Designing a minibinder against a fungal Gti1/Pac2 domain

The surface this binder covers is a patchwork of helices, strands and loops, with aromatic and aliphatic side chains lying among charged ones. It belongs to a Gti1/Pac2 family-domain-containing protein from the Nectriaceae, and the binder is a helical miniprotein of 93 residues. Every structure and binding effect here is computed, not measured.

The target sequence: MSVSPTYKGYVASTQDALILFEACLTGQLHHISRQLHEDERPSLVVSGNVFVYEQHSSGIVRWTDGIRWGAPEVVNDFHLYRQLVADLDASESDRNLDNWLEMTRSTDAGLFLGALNFPELRKYTISVTVRGISHHLVGYFTLSAALGGELRVPTLDPGLCTLSPREELLSQRFIAPAENGDDVHQNES

The starting design, which is also the first lead: MSEEEFIERLRELLGEEGFEKFVRLERKFNDIIRNYPPEKDEIPEEKLEELKKIVEEVGELDNPIADSVIKDIIEDAVKYYERVKRKKEEEEQ

Here is the predicted structure of the unmutated complex.
């Protein structure tokens, strides 16, 4: 049985995430029922896909996606990961940065142009506990796709924007990321 | 994607308050970049520290997409300035 993403769009704030958790709790959106298989990853681990799962019912101990990620950064209640792209030598990378900074000095559009220079995939995660059960959200984006404007965030989505997260979600203490840090998965299949 | 579409999309993602903060941070970043071209002038340490402070303030925008746009760009610029400064110090030895 194939897996589909819980939501197609982006999570831009904690409120967006709480809306998606609530939508899954009411049954308007679905929880992911299992880990992604390796052959499913190329079509599912893409910008604009969001996956929400309940830890116990899914059997997912650790979310894996086959991508090498840099160290997480904490942004509000999220952990944010940048895909490691292991390919440019340091001299070439410096020349690209120098060219970009020179362009920035000649225009007012430097940050916009810089955003187009970062094609790597990014991942954000946030976790909550509802009545003792852990729930997790994993979303993917590239800068260019997110900024293209075709997908919505939940607070601006007409189908979701009127959902009010239940009090258990609003009073949440967010779960710190797992301490093991590796993207190693123990498969029992 | 045009610059105008980029700016409007970022405003949607950040909200009005977050977008105003973004505009202030962008102006600070651009002012430093324009005054200290890395290959011609050695950037003062206090300006590198200002760039690093901008990175920290971006993290306070509380938006993972907007933070990725601004923070990654500025962090890469800071690292580049540091590498250029270190290279010049080695050549003076």
């Amino acid at each position: 049985m194939s897996v589909s993403p819980t939501y197609k769009g982006y999570v831009a704030s904690t409120q967006d995430a709480l809306i998606l958790f609530e939508a899954c709790l009411t049954g308007q959106l679905h929880h992911i029922s299992r880990q992604l298989h390796e052959d499913e990853r190329p079509s599912l681990v893409v910008s604009g896909n969001v996956f929400v799962y309940e830890q116990h019912s899914s059997g997912i101990v650790r979310w894996t996606d086959g991508i090498r990620w840099g160290a997480p950064e904490v942004v509000n209640d999220f952990h944010l990961y940048r895909q490691l792209v292991a390919d440019l030598d340091a001299s070439e990378s410096d020349r690209n940065l120098d060219n970009w900074l020179e362009m920035t000095r000649s225009t007012d559009a430097g940050l916009f142009l810089g955003a187009l220079n970062f094609p790597e995939l990014r991942k954000y995660t946030i976790s909550v506990t509802v009545r003792g059960i852990s729930h997790h959200l994993v979303g993917y984006f590239t800068l260019s796709a997110a900024l293209g404007g075709e997908l919505r965030v939940p607070t601006l989505d007409p189908g979701l924007c009127t959902l009010s997260p239940r009090e258990e979600l609003l009073s949440q203490r967010f779960i710190a990321p797992a301490e093991n840090g590796d993207d190693v998965h123990q498969n029992e299949s | 994607m045009s610059e105008e579409e980029f700016i409007e999309r970022l405003r949607e993602l950040l909200g009005e308050e977050g977008f105003e903060k973004f505009v202030r941070l962008e102006r600070k970043f651009n002012d430093i970049i324009r005054n200290y071209p890395p290959e011609k002038d050695e950037i003062p340490e206090e300006k590198l520290e200002e760039l690093k402070k901008i990175v920290e303030e971006v993290g306070e925008l509380d938006n993972p997409i907007a933070d990725s746009v601004i923070k990654d760009i500025i962090e890469d610029a800071v690292k580049y300035y540091e590498r250029v400064k270190r290279k010049k110090e080695e050549e003076e030895q």

What happens with leucine in place of the binder's Phe6, aspartate for Glu39, valine for Ile65 and isoleucine for Ser68? The design ranks lower. It has no reliable docked position, so the loss cannot be traced to any one change.

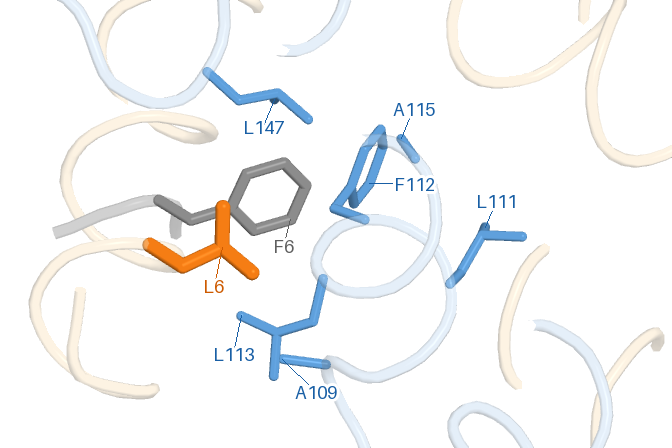
Leucine in place of Phe6 near target Phe112 and Leu147, with the old side chain gray, the new one orange and target residues blue. Dashes in these pictures mark polar contacts in a single prediction; a bond that most other predictions lack is treated as absent in the text.

How does leucine fare in place of Pro37, in a binder loop? The ranking is essentially unchanged. Either residue rests against the target's Arg105, and the starting design stays ahead by default.

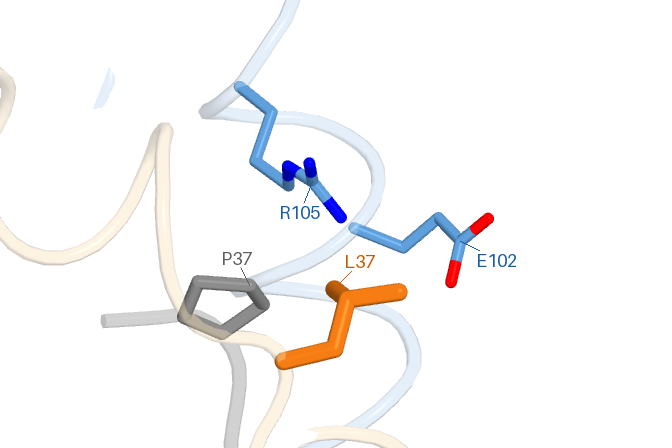
Leucine in place of Pro37, with target Glu102 and Arg105.

And leucine in place of Pro64, in the binder's fourth helix? This is a large predicted gain, and it becomes the current lead. Proline lies against target Ala12, Phe78 and Leu80. Leucine trades Leu80 for Val75 and Tyr124 and forms a backbone-to-backbone hydrogen bond with Ala12. Its amide hydrogen, which proline lacks, and its longer hydrophobic reach probably both help.

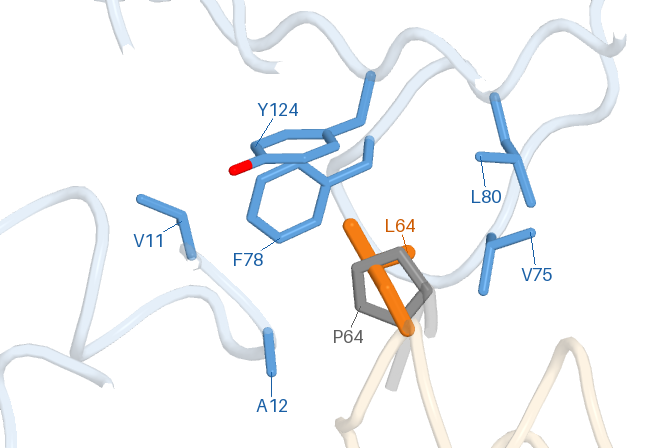
Leucine in place of Pro64, among target Ala12, Val75, Phe78 and Tyr124.

What about isoleucine in place of Glu3, in the first helix? Predicted affinity is lower. Isoleucine settles against target Ala109 and Leu113, which glutamate only grazes, but the binder's Met1 loses target Leu116. The local contacts don't explain the drop.

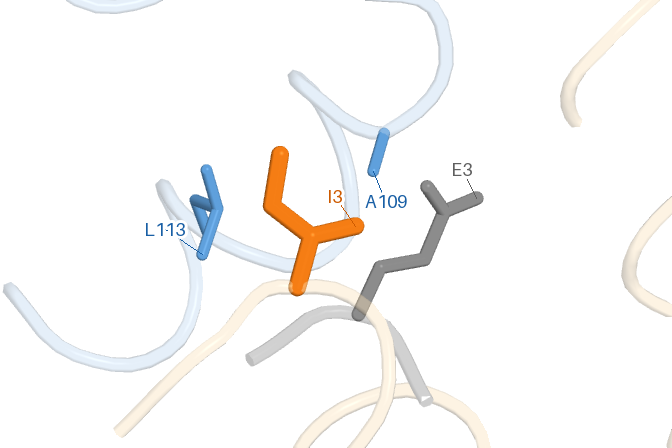
Isoleucine in place of Glu3, with target Ala109 and Leu113.

What does leucine do in place of Ile73, in the fourth helix? The modelled interaction gets weaker. Leucine keeps target Phe118 and exchanges Phe112 for Trp100 and Leu111, while the binder's Phe29 loses Trp100 and Phe112. The different branching may unsettle the neighboring side chains.

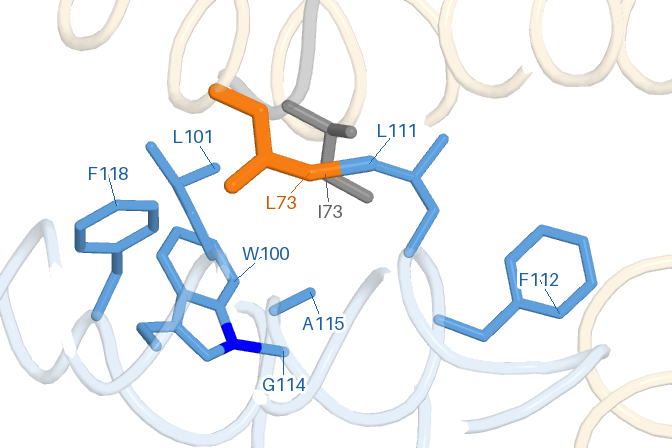
Leucine in place of Ile73, near target Trp100, Leu111, Phe112 and Phe118.

Suppose leucine in place of Ile73 comes with glutamine for Glu3, glutamate for Pro38 and glycine for Leu64? The design ranks lower, and the binder shifts on the target. Glycine has no side chain to set against target Phe78 and Tyr124, and the Ala12 hydrogen bond disappears. That is a plausible cause, though the other changes may contribute.

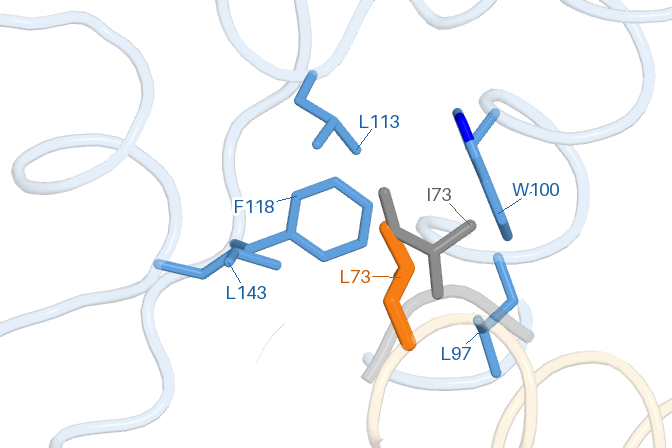
Leucine in place of Ile73 near target Trp100, Phe118 and Leu143, with the old binder laid onto the new pose.

How does threonine do in place of Phe29, in the second helix? It ranks about level, and is not kept. The ring touches target Trp100, Leu111 and Phe112, whereas threonine just brushes Leu111. Those ring contacts seem dispensable, or are offset by new ones elsewhere.

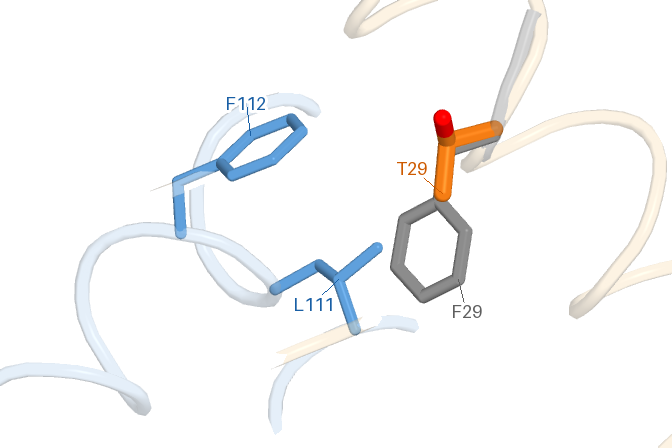
Threonine in place of Phe29 near target Leu111 and Phe112, with the old binder laid onto the new pose.

What comes of proline in place of Ile33, arginine for Ile65, glutamate for Asp67 and leucine for Asp76? The predicted loss is large, and no dependable pose emerges. Proline may disrupt the second helix, and arginine puts a charge where isoleucine meets target Tyr10, but neither is tested alone.

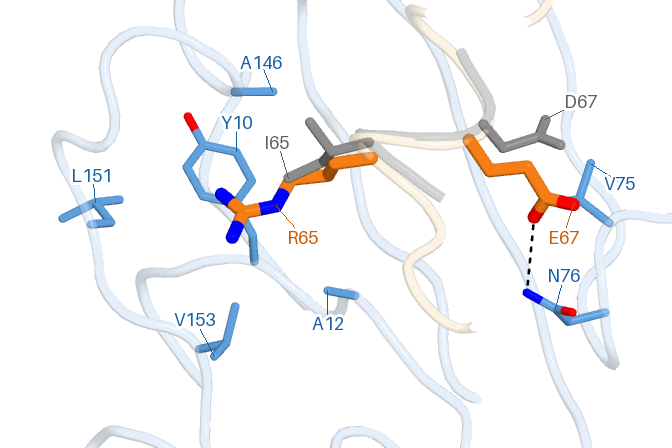
Arginine in place of Ile65 and glutamate in place of Asp67, near target Tyr10, Ala12 and Val75.

How about valine in place of Phe6, methionine for both Gly59 and Tyr80, and phenylalanine for Asp67? Predicted affinity holds roughly steady, so the current lead stands. Phe67 removes a negative charge beside target Glu73 and reaches Leu80, while the small Val6 keeps Phe112 but loses Leu113 and Leu147. Gains and losses may cancel.

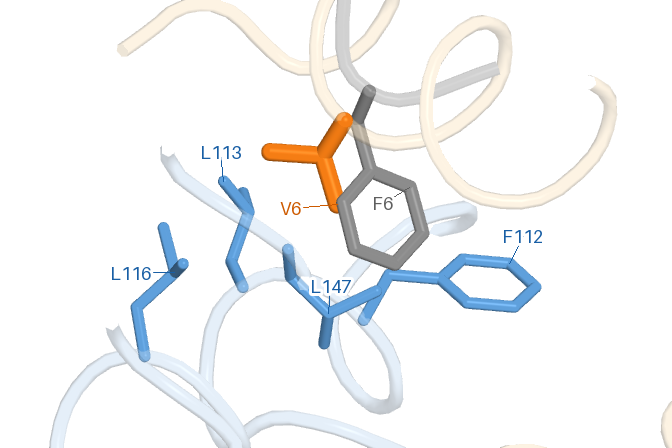
Valine in place of Phe6, with target Phe112, Leu113 and Leu147.

What follows from lysine in place of Arg11, glutamate for Leu14, leucine for Pro38 and valine for Ala77? The design ranks far lower. The binder moves: Leu38 meets target Asp98 and Leu101, Val77 leaves Trp100 for Leu97 and Leu101, and positions 11 and 14 lose their light touch on Leu156. No single culprit can be identified.

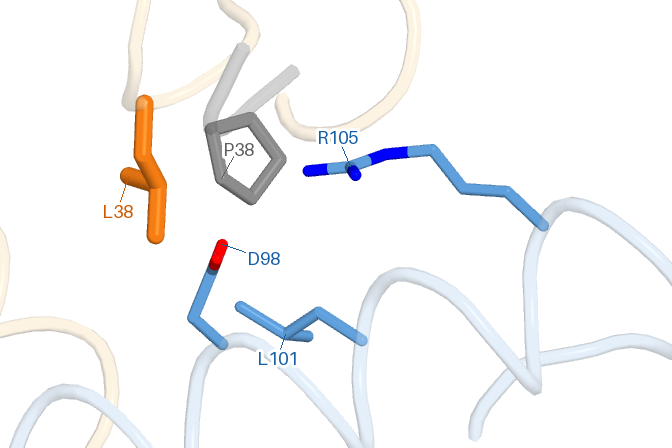
Leucine in place of Pro38 near target Asp98, Leu101 and Arg105, with the old binder laid onto the new pose.

What if methionine goes in place of Glu26, with phenylalanine for Asp67, leucine for Ile73 and alanine for Asp76? The combination is computed to be favorable, and all four changes enter the current lead. Met26 adds target Leu111 to its Phe112 contact. Phe67 lies along Glu73, Val75 and Leu80, ending the like-charge pairing with Glu73. Leu73 meets Trp100, Gly114 and Ala115, and Ala76 sits against Trp100 and Phe118. Shedding acidic groups on largely hydrophobic ground probably helps, but the credit is shared.

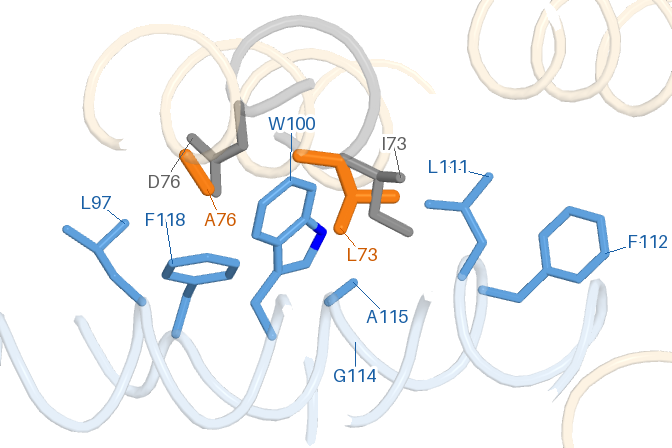
Leucine in place of Ile73 and alanine in place of Asp76, near target Trp100, Ala115 and Phe118.

Does glutamate in place of Asn30, in the second helix, matter? The ranking hardly moves, and asparagine stays. Both side chains lean on target Leu111, so this spot appears to tolerate a charge.

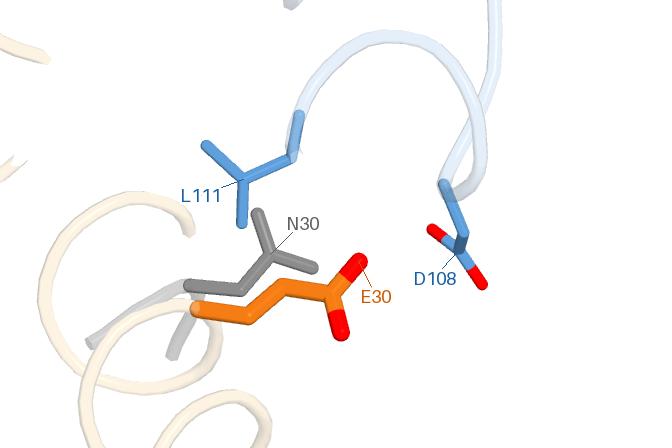
Glutamate in place of Asn30, with target Asp108 and Leu111.

What does leucine in place of Phe6 do on its own? The modelled interaction gets stronger, and this becomes the current lead. Leucine gives up target Leu116 but holds Phe112, Leu113 and Leu147, and the binder's Leu10 now reaches Phe112. A somewhat smaller hydrophobic group may let the first helix seat better.

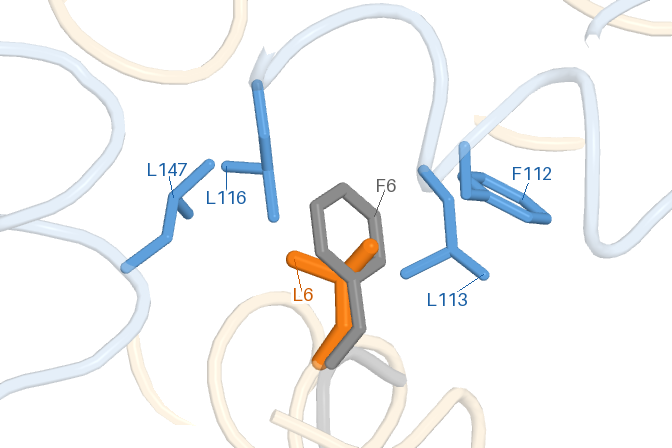
Leucine in place of Phe6, among target Phe112, Leu113, Leu116 and Leu147.

How does lysine fare in place of Ile65, in the fourth helix? Predicted affinity is much lower. Isoleucine nestles against target Ala146 and Leu147, whereas lysine lies by Tyr10 and Phe141. Despite a backbone hydrogen bond to Tyr10, a charged side chain probably suits this nonpolar patch poorly.

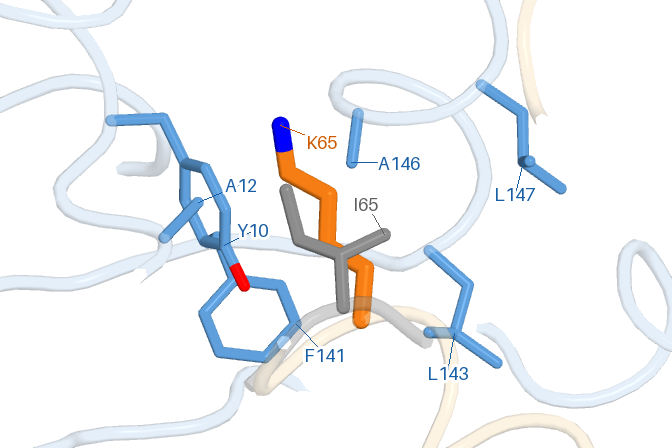
Lysine in place of Ile65, near target Tyr10, Phe141, Ala146 and Leu147.

And leucine in place of Phe22, in the second helix? It is computed to be unfavorable. Both touch target Phe112, but the binder's Leu13 loses Val153 and its Phe29 loses Trp100. The larger ring may support the packing around it.

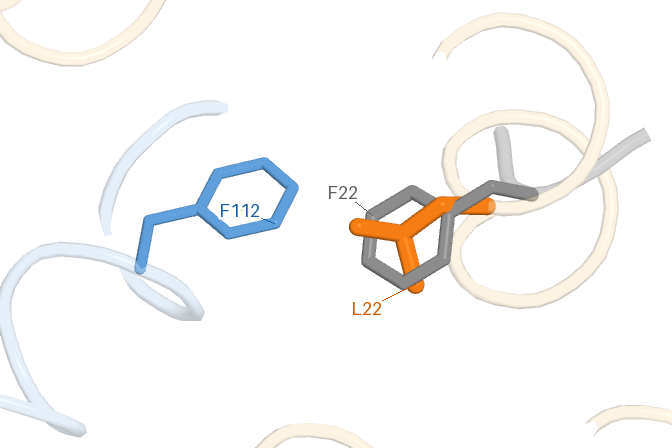
Leucine in place of Phe22, beside target Phe112.

What happens with glutamate in place of Asp62, methionine for Ile65, histidine for Ser68 and lysine for Arg83? The result is a large predicted loss, with the binder displaced. Asp62 hydrogen-bonds to target Thr14 and Asn76, while the longer glutamate merely skims Asn76. Met65 leaves Ala146 and Leu147, His68 leaves Phe141, and Lys83 keeps the salt bridge to Asp94 but not to Asp98. Any of these could contribute.

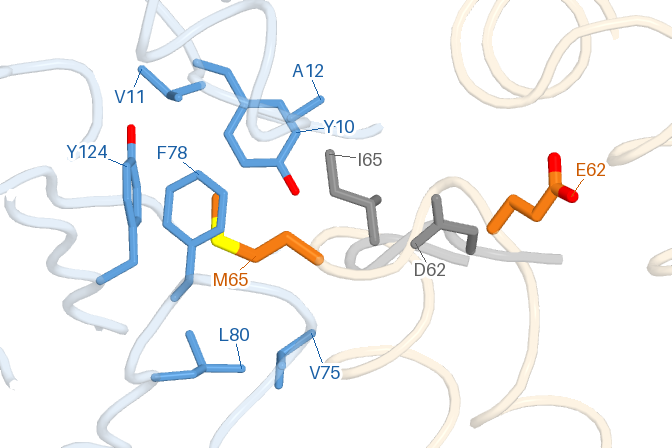
Methionine in place of Ile65 and glutamate in place of Asp62 near target Tyr10, Phe78 and Tyr124, with the old binder laid onto the new pose.

What about returning to isoleucine in place of Leu73? The design ranks lower. Isoleucine keeps target Trp100 but loses Phe118. Since the opposite swap also loses in an earlier lead, the preferred shape here seems to depend on the surrounding residues.

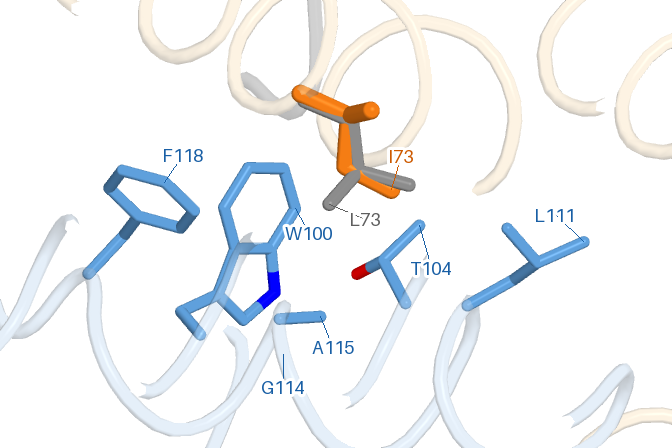
Isoleucine in place of Leu73, near target Trp100 and Phe118.

The best design overall carries Leu6, Met26, Leu64, Phe67, Leu73 and Ala76. It ranks far higher than the start, and its interface is predicted with confidence.

Its sequence: MSEEELIERLRELLGEEGFEKFVRLMRKFNDIIRNYPPEKDEIPEEKLEELKKIVEEVGELDNLIAFSVIKDLIEAAVKYYERVKRKKEEEEQ

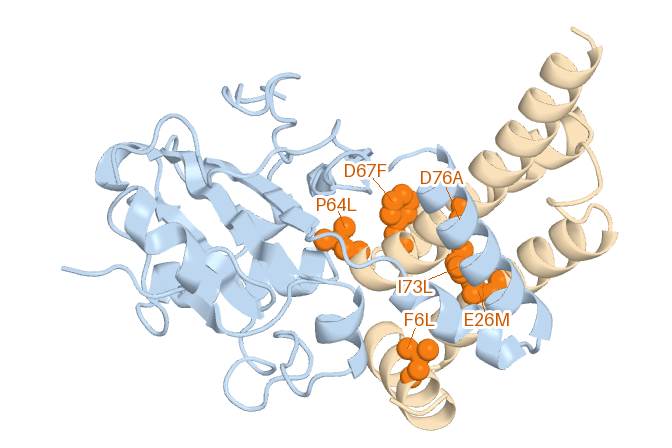
The whole final complex, with the target pale blue, the binder pale orange and side chains that differ from the start as orange spheres.

Against this target, the predictions favor well-fitted hydrophobic side chains, led by the binder's fourth helix. Position 64 does best as leucine, filling the space by target Phe78 and Tyr124 while its backbone bonds to Ala12, and position 65 as isoleucine against Ala146 and Leu147. Around target Phe112, the preferences are leucine at binder position 6 and an aromatic ring at 22. Met26, Phe67, Leu73 and Ala76 are favored as a set, covering target Leu111, Val75, Trp100 and Phe118.

Polar contacts complete the model, though none is tested alone: binder Asp62 bonds to target Thr14 and Asn76, binder Asp72 pairs with Arg82 and Arg122, and binder Arg83 with Asp94 and Asp98. The predictions argue against proline at 64, a positive charge at 65, and adding hydrophobic contact for its own sake, as at position 3.